# A minibinder against a cytochrome P460 domain

## The sheet and the helix

The starting design was an 86-residue minibinder that laid its β-sheet across a helical stretch of a bacterial cytochrome P460 domain-containing protein.

Target: MKWFPMMLLALALAPLGVSAADAPVAPNGIALFGDYRSWEVIAPSYREDKNHIRVVLGNPAAVKAMRAKVRPMPDGAVLAKVAWTVRKHPDFPVATVPDSFAQVEFMVKDTAKYKDTGGWGFARFVGNSYKPYGKDAGFVMECFGCHTPVKGNDYLFTGYAQVP

Starting binder: MKPELVSLEEVAILSYVNLIFTVRRGGRETEYALVVNLKRKTAKLFGHDPFIELEFPVEKPSSKAEITEKVARELAEEAIRRLLAR

Modelled complex:
Amino acid sequence: MKWFPMMLLALALAPLGVSAADAPVAPNGIALFGDYRSWEVIAPSYREDKNHIRVVLGNPAAVKAMRAKVRPMPDGAVLAKVAWTVRKHPDFPVATVPDSFAQVEFMVKDTAKYKDTGGWGFARFVGNSYKPYGKDAGFVMECFGCHTPVKGNDYLFTGYAQVP
Amino acid sequence: MKPELVSLEEVAILSYVNLIFTVRRGGRETEYALVVNLKRKTAKLFGHDPFIELEFPVEKPSSKAEITEKVARELAEEAIRRLLAR
């Protein structure tokens, strides 16, 4: 009697999370930053015309520059803007709270690589599957267009929401 | 109160052309971005004091090569006419 179960115990190869090798990639080559979920909060906001709650998160370089009010942001700074739809809290209906995840958007500072878009790379991943937005690399011009009128603040709308 | 286009620059990636321009009106200068999608034949105007996001159809030009300095200025002026008309 030959035992085969040892070869069949390789089932532990099914990762639960998104790894860098399997991360969704936007049409411009920016991959989802899977660790964004652990990044420090820079600022929340409510966007009235979309009826979305949003939170901007930043990697360590972004957070450091935000706290110091440094512009332009240094190369290697990455921002993540997470957006949810909203609902009234079922047990506390005077509170508006996140309902479902809508999307995450990234801004990646690399002055040489993203020279045409103010030193910023842009990416958007939509819905729970993180579907990359855009049909080709030109999609970034939609993001850049919206941010262009604030180029005097390094294309950023967000300041650091201070907590003492 | 007549709008005057005082500067314009262009950035393009594939079928997208962004026209970045400044308009003087009543002694005040305001910067805008017009994102032209040549494949979809649409343009979207952005401004941020006040916030503006205005989309409209663009039948011409149909390619990047057709966007001369004159055509770029005409697109910017059309975007401002539409903004002021709403």
């Amino acid at each position: 009697m030959k035992w085969f179960p040892m070869m069949l115990l390789a089932l532990a190869l099914a990762p639960l999370g998104v790894s860098a090798a399997d991360a969704p990639v936007a049409p411009n080559g920016i991959a989802l930053f899977g660790d964004y979920r652990s990044w420090e909060v820079i600022a929340p906001s409510y966007r009235e015309d979309k009826n979305h709650i949003r939170v901007v998160l930043g990697n360590p370089a972004a957070v450091k520059a935000m706290r110091a009010k440094v512009r332009p942001m240094p190369d290697g700074a990455v921002l993540a803007k997470v957006a949810w739809t909203v609902r009234k809290h079922p047990d506390f209906p005077v509170a508006t709270v996140p309902d479902s995840f809508a999307q995450v958007e990234f801004m990646v500072k690399d002055t040489a690589k993203y020279k045409d878009t103010g030193g910023w790379g842009f990416a958007r991943f939509v819905g729970n599957s993180y579907k990359p937005y855009g049909k080709d690399a030109g999609f970034v011009m939609e993001c850049f267009g919206c941010h262009t009128p604030v180029k005097g603040n390094d294309y950023l709308f967000t300041g650091y929401a201070q907590v003492p | 109160m007549k709008p005057e286009l005082v500067s314009l620059e262009e950035v393009a990636i594939l079928s997208y052309v962004n026209l970045i321009f400044t308009v003087r009106r009543g002694g005040r200068e305001t910067e805008y971005a017009l994102v032209v999608n040549l494949k979809r034949k649409t343009a979207k105007l952005f401004g941020h004091d006040p916030f503006i996001e205005l989309e409209f159809p663009v039948e011409k030009p149909s390619s990047k090569a057709e966007i001369t300095e004159k055509v770029a200025r005409e697109l910017a002026e059309e975007a401002i006419r539409r903004l002021l008309a709403r």

The binder's Val11, Ile13, Tyr16 and Asn18 gathered around the target's Met141. Farther along, its Ile20, Ala33 and Phe46 covered the target's Gly145, Cys146 and Thr148, with loops and charged residues at the edges.

Every structure and binding change here was computed by a model, and none was measured. Each mutant was compared with the baseline, the best design up to that point.

We began with L14E/H48Q. The binder's Leu14 had rested on the target's Asp136 and Ala137, while His48 hydrogen-bonded to the Cys146 backbone and touched Pro149 and Phe157. The pair was predicted to be tolerated, leaving the baseline unchanged. Glu14 reached the target's Gly138 but sat near the like-charged Asp136, and Gln48 lost the hydrogen bond. Either these changes mattered little or they offset each other.

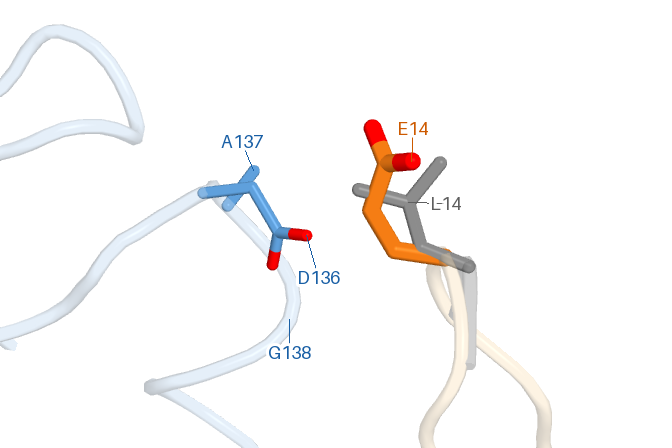
L14E beside the target's Asp136, Ala137 and Gly138, with the old side chain gray, the new one orange and target residues blue. In every panel, a dashed line is a polar contact in that particular model; some don't hold up in repeat predictions, and the text doesn't count them.

## Around the target's Met141

N18S/F51V replaced an asparagine hydrogen-bonded to the target's Met141 backbone and a phenylalanine that grazed the target's Arg47. Predicted affinity fell sharply. Ser18 hardly reached Met141 and Val51 had no lasting contact. Serine was probably too short for the hydrogen bond, though either replacement could have contributed.

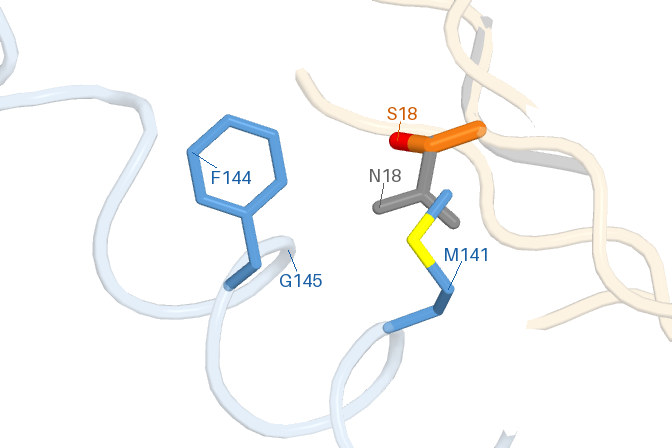
N18S with the target's Met141, Phe144 and Gly145.

In V11S/A33I, the valine had lain against the target's Asp116 and Met141, and the alanine against Gly145 and Thr148. This mutant was predicted to bind far worse. Ser11 hydrogen-bonded to Asp116 and Ile33 reached Pro149, but the binder's Ile13 lost its contacts. Extra bulk over the helix may have shifted the sheet.

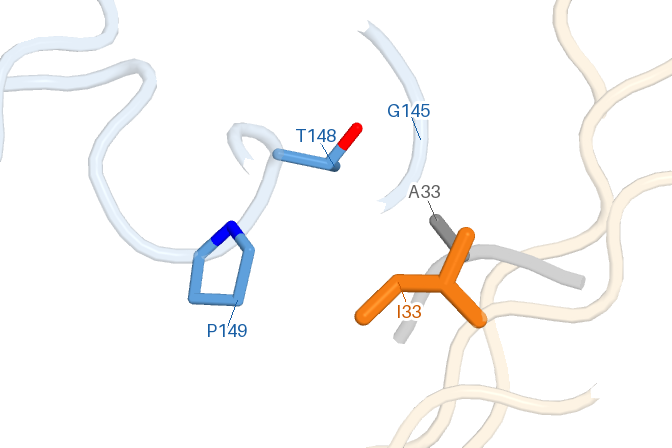
A33I with the target's Gly145, Thr148 and Pro149.

V11T/I13M changed that valine again, along with the isoleucine covering the target's Gly138 and Met141. Computed binding dropped steeply. The model could not place this binder reliably, so contacts offered no explanation.

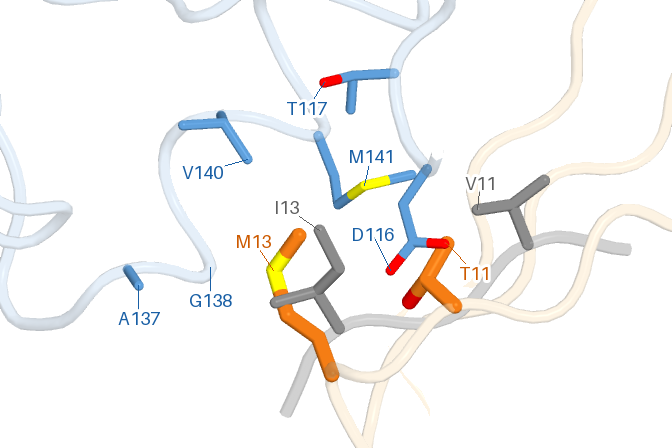
V11T/I13M with the target's Asp116, Thr117, Ala137, Gly138, Val140 and Met141.

Next came L14A/R25D, at the leucine beside the target's Asp136 and Ala137 and an arginine with no stable target contact. The pair was predicted to be very damaging. Ala14 only brushed the target, Asp25 stayed unengaged, and the binder's Asn18 lost its hydrogen bond. Shortening the loop residue may have loosened the neighboring strand.

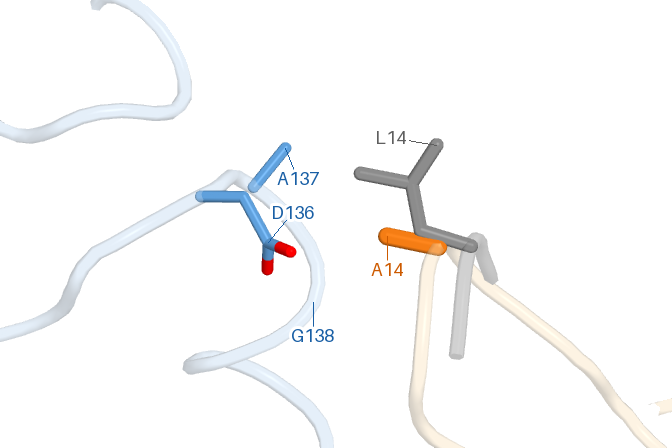
L14A with the target's Asp136, Ala137 and Gly138.

N18L/G47W exchanged the asparagine bonded to the target's Met141 and a binder glycine that skimmed Pro149. Predicted affinity fell a long way. Leu18 touched the target's Met141, Phe144 and Gly145, but its hydrocarbon side chain could not hydrogen-bond, and Trp47 found no steady partner. Added packing apparently could not replace the polar anchor, although tryptophan might also have strained the binder.

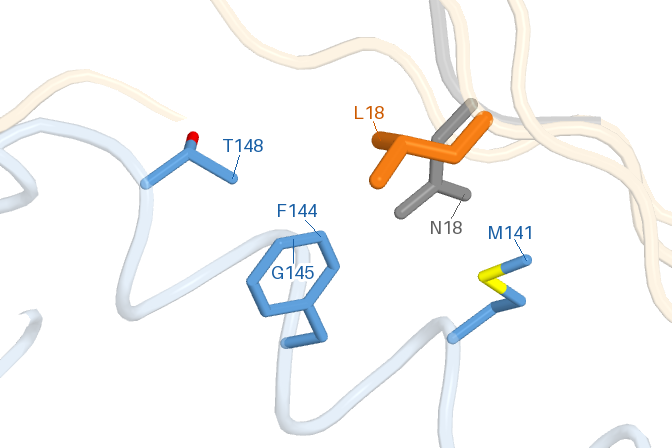
N18L with the target's Met141, Phe144, Gly145 and Thr148.

## The loops at either end of the helix

A12S/H48A altered an alanine at the fringe of the target's Met141 and the histidine contacting Cys146, Pro149 and Phe157. It was predicted to bind better and became the baseline. Ser12 remained peripheral, while Ala48 kept only the Pro149 contact. The histidine's hydrogen bond was thus dispensable in the model. A smaller residue may have let the sheet settle, though the contacts did not explain the gain.

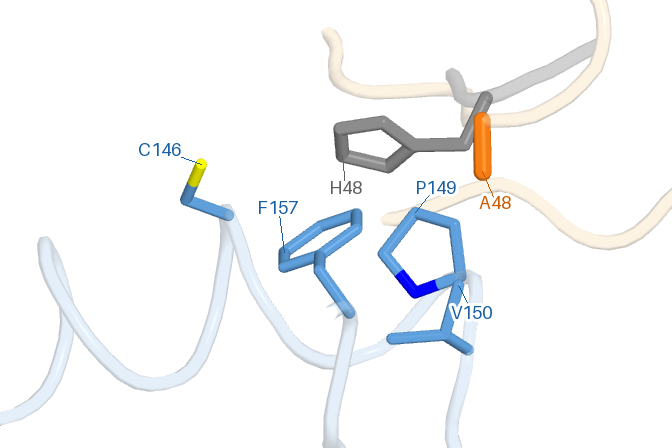
H48A with the target's Cys146, Pro149, Val150 and Phe157.

On that baseline, F46Q/A48M replaced the ring over the target's Gly145 and Cys146 and the new alanine beside Pro149. Computed binding went down sharply. Gln46 hydrogen-bonded to the Cys146 backbone but left Gly145, and Met48 reached Phe157. The binder also lost Asn18's hydrogen bond and Glu53's salt bridge to the target's Arg47. A flexible amide was probably a poor substitute for a flat ring.

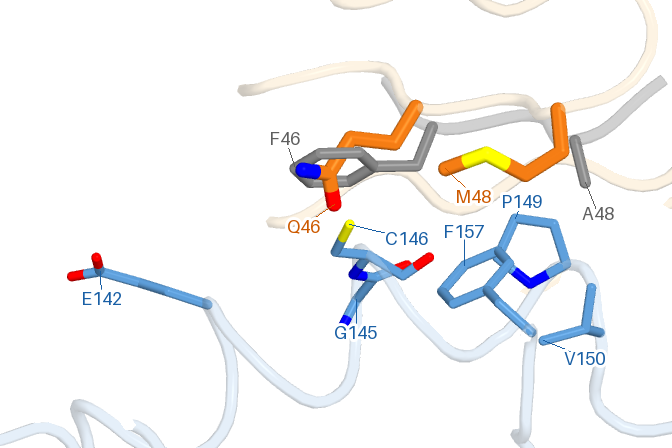
F46Q/A48M with the target's Glu142, Gly145, Cys146, Pro149, Val150 and Phe157.

With L14N/I20F, the leucine had touched the target's Asp136 and Ala137, and the isoleucine Phe144 and Thr148. The mutant was predicted to bind much worse. Asn14 hydrogen-bonded to Asp136 but left Ala137, while Phe20 kept the same partners. The ring may have been too bulky, but the contacts did not settle the cause.

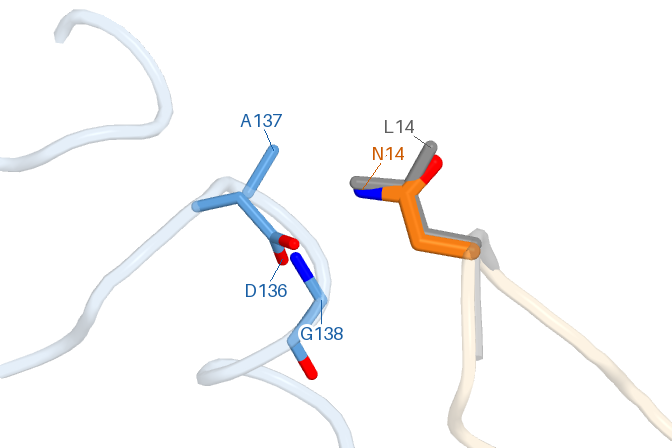
L14N with the target's Asp136, Ala137 and Gly138.

## Over the target's Gly138 and Gly145

I13V/A33T changed the isoleucine on the target's Gly138 and Met141 and the alanine on Gly145 and Thr148. Predicted affinity fell. Thr33 kept those partners, but Val13 no longer reached Gly138, and the binder's Val11 lost the target's Asp116. Glycine leaves a helix surface exposed, and valine was perhaps too short to cover it.

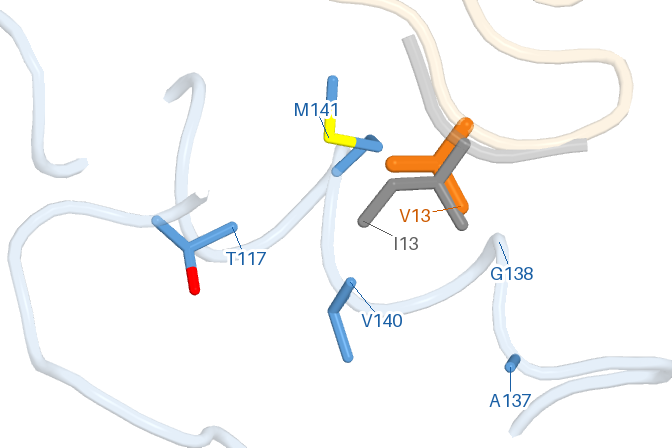
I13V with the target's Thr117, Ala137, Gly138, Val140 and Met141.

I13K/F46V took the same isoleucine together with the phenylalanine over the target's Gly145 and Cys146. These replacements were predicted to be damaging. Lys13 kept its position's contacts and added the target's Val140, while Val46 touched only Cys146. A charge on a nonpolar patch, or lost cover over Gly145, could explain the decline.

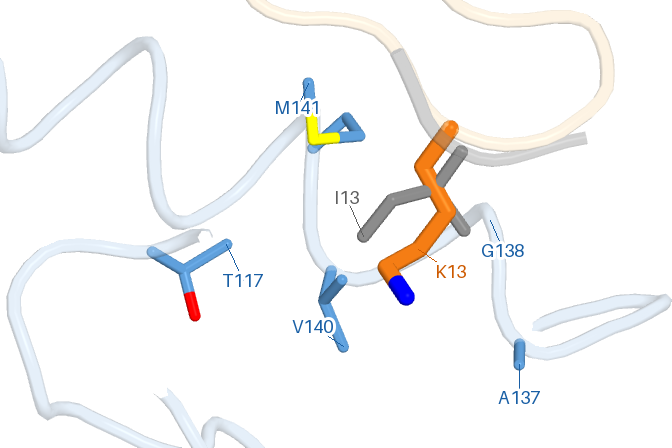
I13K with the target's Thr117, Ala137, Gly138, Val140 and Met141.

In V11I/I13N, both original side chains had leaned on the target's Met141, with valine also meeting Asp116 and isoleucine Gly138. Computed binding fell substantially. Ile11 traded Asp116 for the target's Thr117, and Asn13 made no persistent contact, suggesting that a short polar side chain suited this patch poorly.

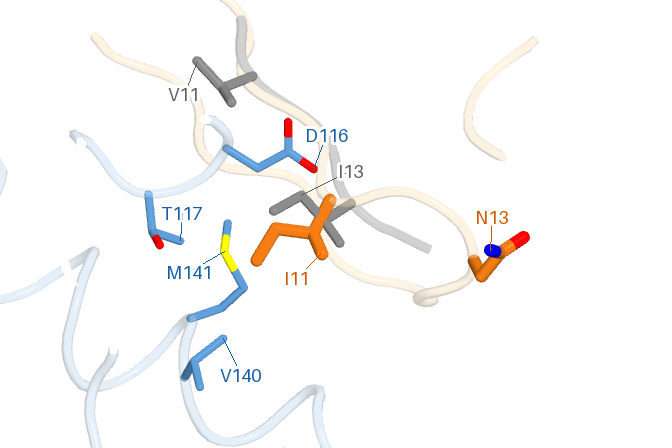
V11I/I13N, with the old binder laid onto the new pose, beside the target's Asp116, Thr117, Val140 and Met141.

N18D/F46L replaced the amide bonded to the target's Met141 and the ring on Gly145 and Cys146. The prediction was for far worse binding. Leu46 kept both partners, but Asp18's hydrogen bond went to the target's Gly145 backbone instead, and the binder's Ala33 lost Thr148. Aspartate normally cannot donate a hydrogen bond as asparagine does, which may have undone the original anchor.

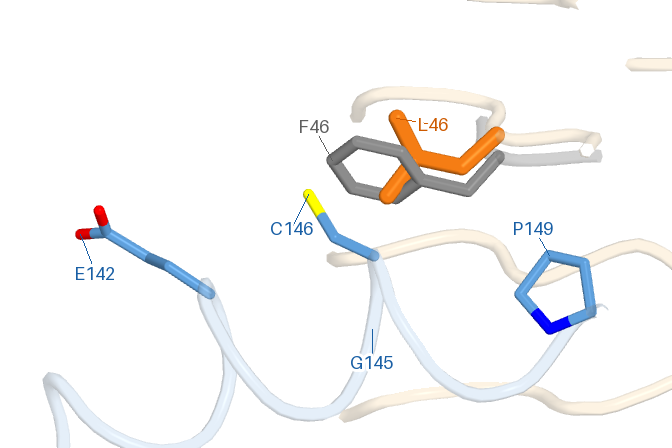
F46L with the target's Glu142, Gly145, Cys146 and Pro149.

## The rim and the target's Pro149

L14E/E31I revisited the leucine beside the target's Asp136 and Ala137 and replaced a glutamate salt-bridged to Lys151. The pair was predicted to be advantageous and became the baseline. Glu14 again lay near Asp136 and touched Gly138, while Ile31 spread across the target's Thr148, Pro149 and Lys151. The binder's Ile13 also gained Ala137. Nonpolar packing may have outweighed an exposed salt bridge, but neither replacement was tested alone.

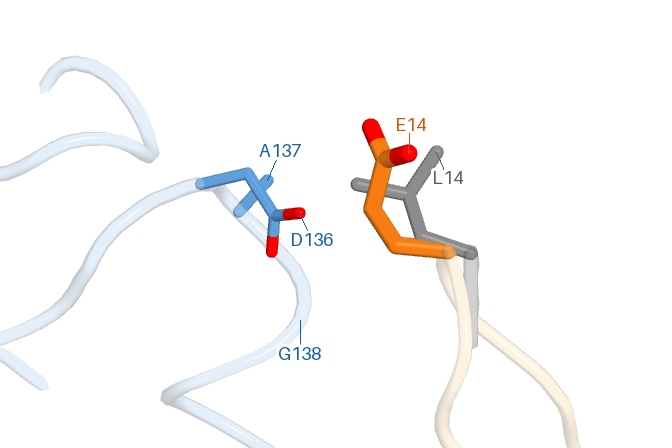
L14E with the target's Asp136, Ala137 and Gly138.

A33V/A48I enlarged two alanines, one on the target's Gly145 and Thr148, the other on Pro149. Computed binding went down. Val33 added Pro149 and Ile48 added the target's Val150, but the binder's Ile13, Ile20 and Ile31 lost Ala137, Phe144 and Thr148, respectively. The branched side chains probably propped the sheet away from the helix.

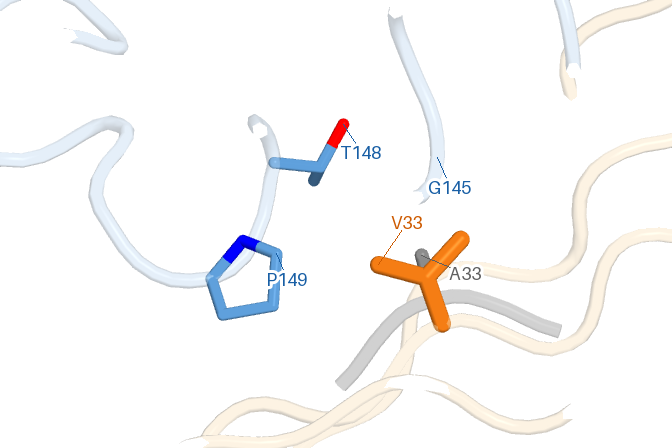
A33V with the target's Gly145, Thr148 and Pro149.

## What the target wants

The best design carried A12S/L14E/E31I/H48A. It was predicted to bind far better than the starting design, with a confidently modelled interface.

Final binder: MKPELVSLEEVSIESYVNLIFTVRRGGRETIYALVVNLKRKTAKLFGADPFIELEFPVEKPSSKAEITEKVARELAEEAIRRLLAR

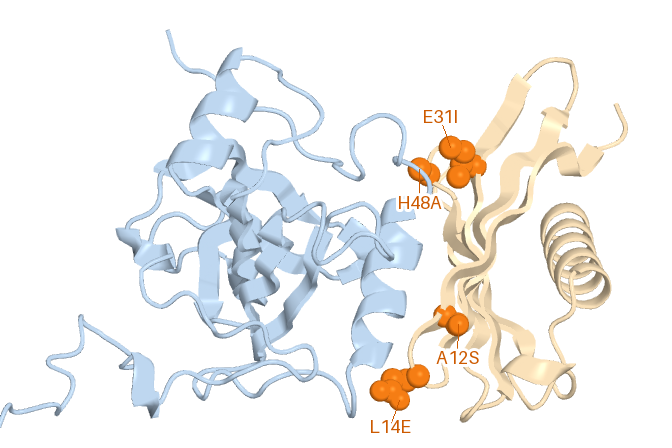
The whole final complex, with the target pale blue, the binder pale orange and side chains that differ from the start as orange spheres.

Because replacements came in pairs, preferences at single positions remain inferences. The predictions favor nonpolar cover around the target's Met141 from the binder's Val11 and Ile13, with Asn18 hydrogen-bonding to the Met141 backbone. Binder Tyr16, never varied, kept its hydrogen bond to the target's Glu142.

Farther along, they favor binder Phe46 over the target's Gly145 and Cys146, isoleucines at binder positions 20 and 31 around the target's Thr148, and alanines at binder positions 33 and 48. Binder position 14 accommodated leucine or glutamate, despite the target's nearby Asp136.

The predictions argue against shortening Ile13 or making it polar, replacing Asn18 or Phe46, and crowding the two alanine sites. On this target, an extra contact or hydrogen bond often came with worse predicted binding when packing elsewhere was lost.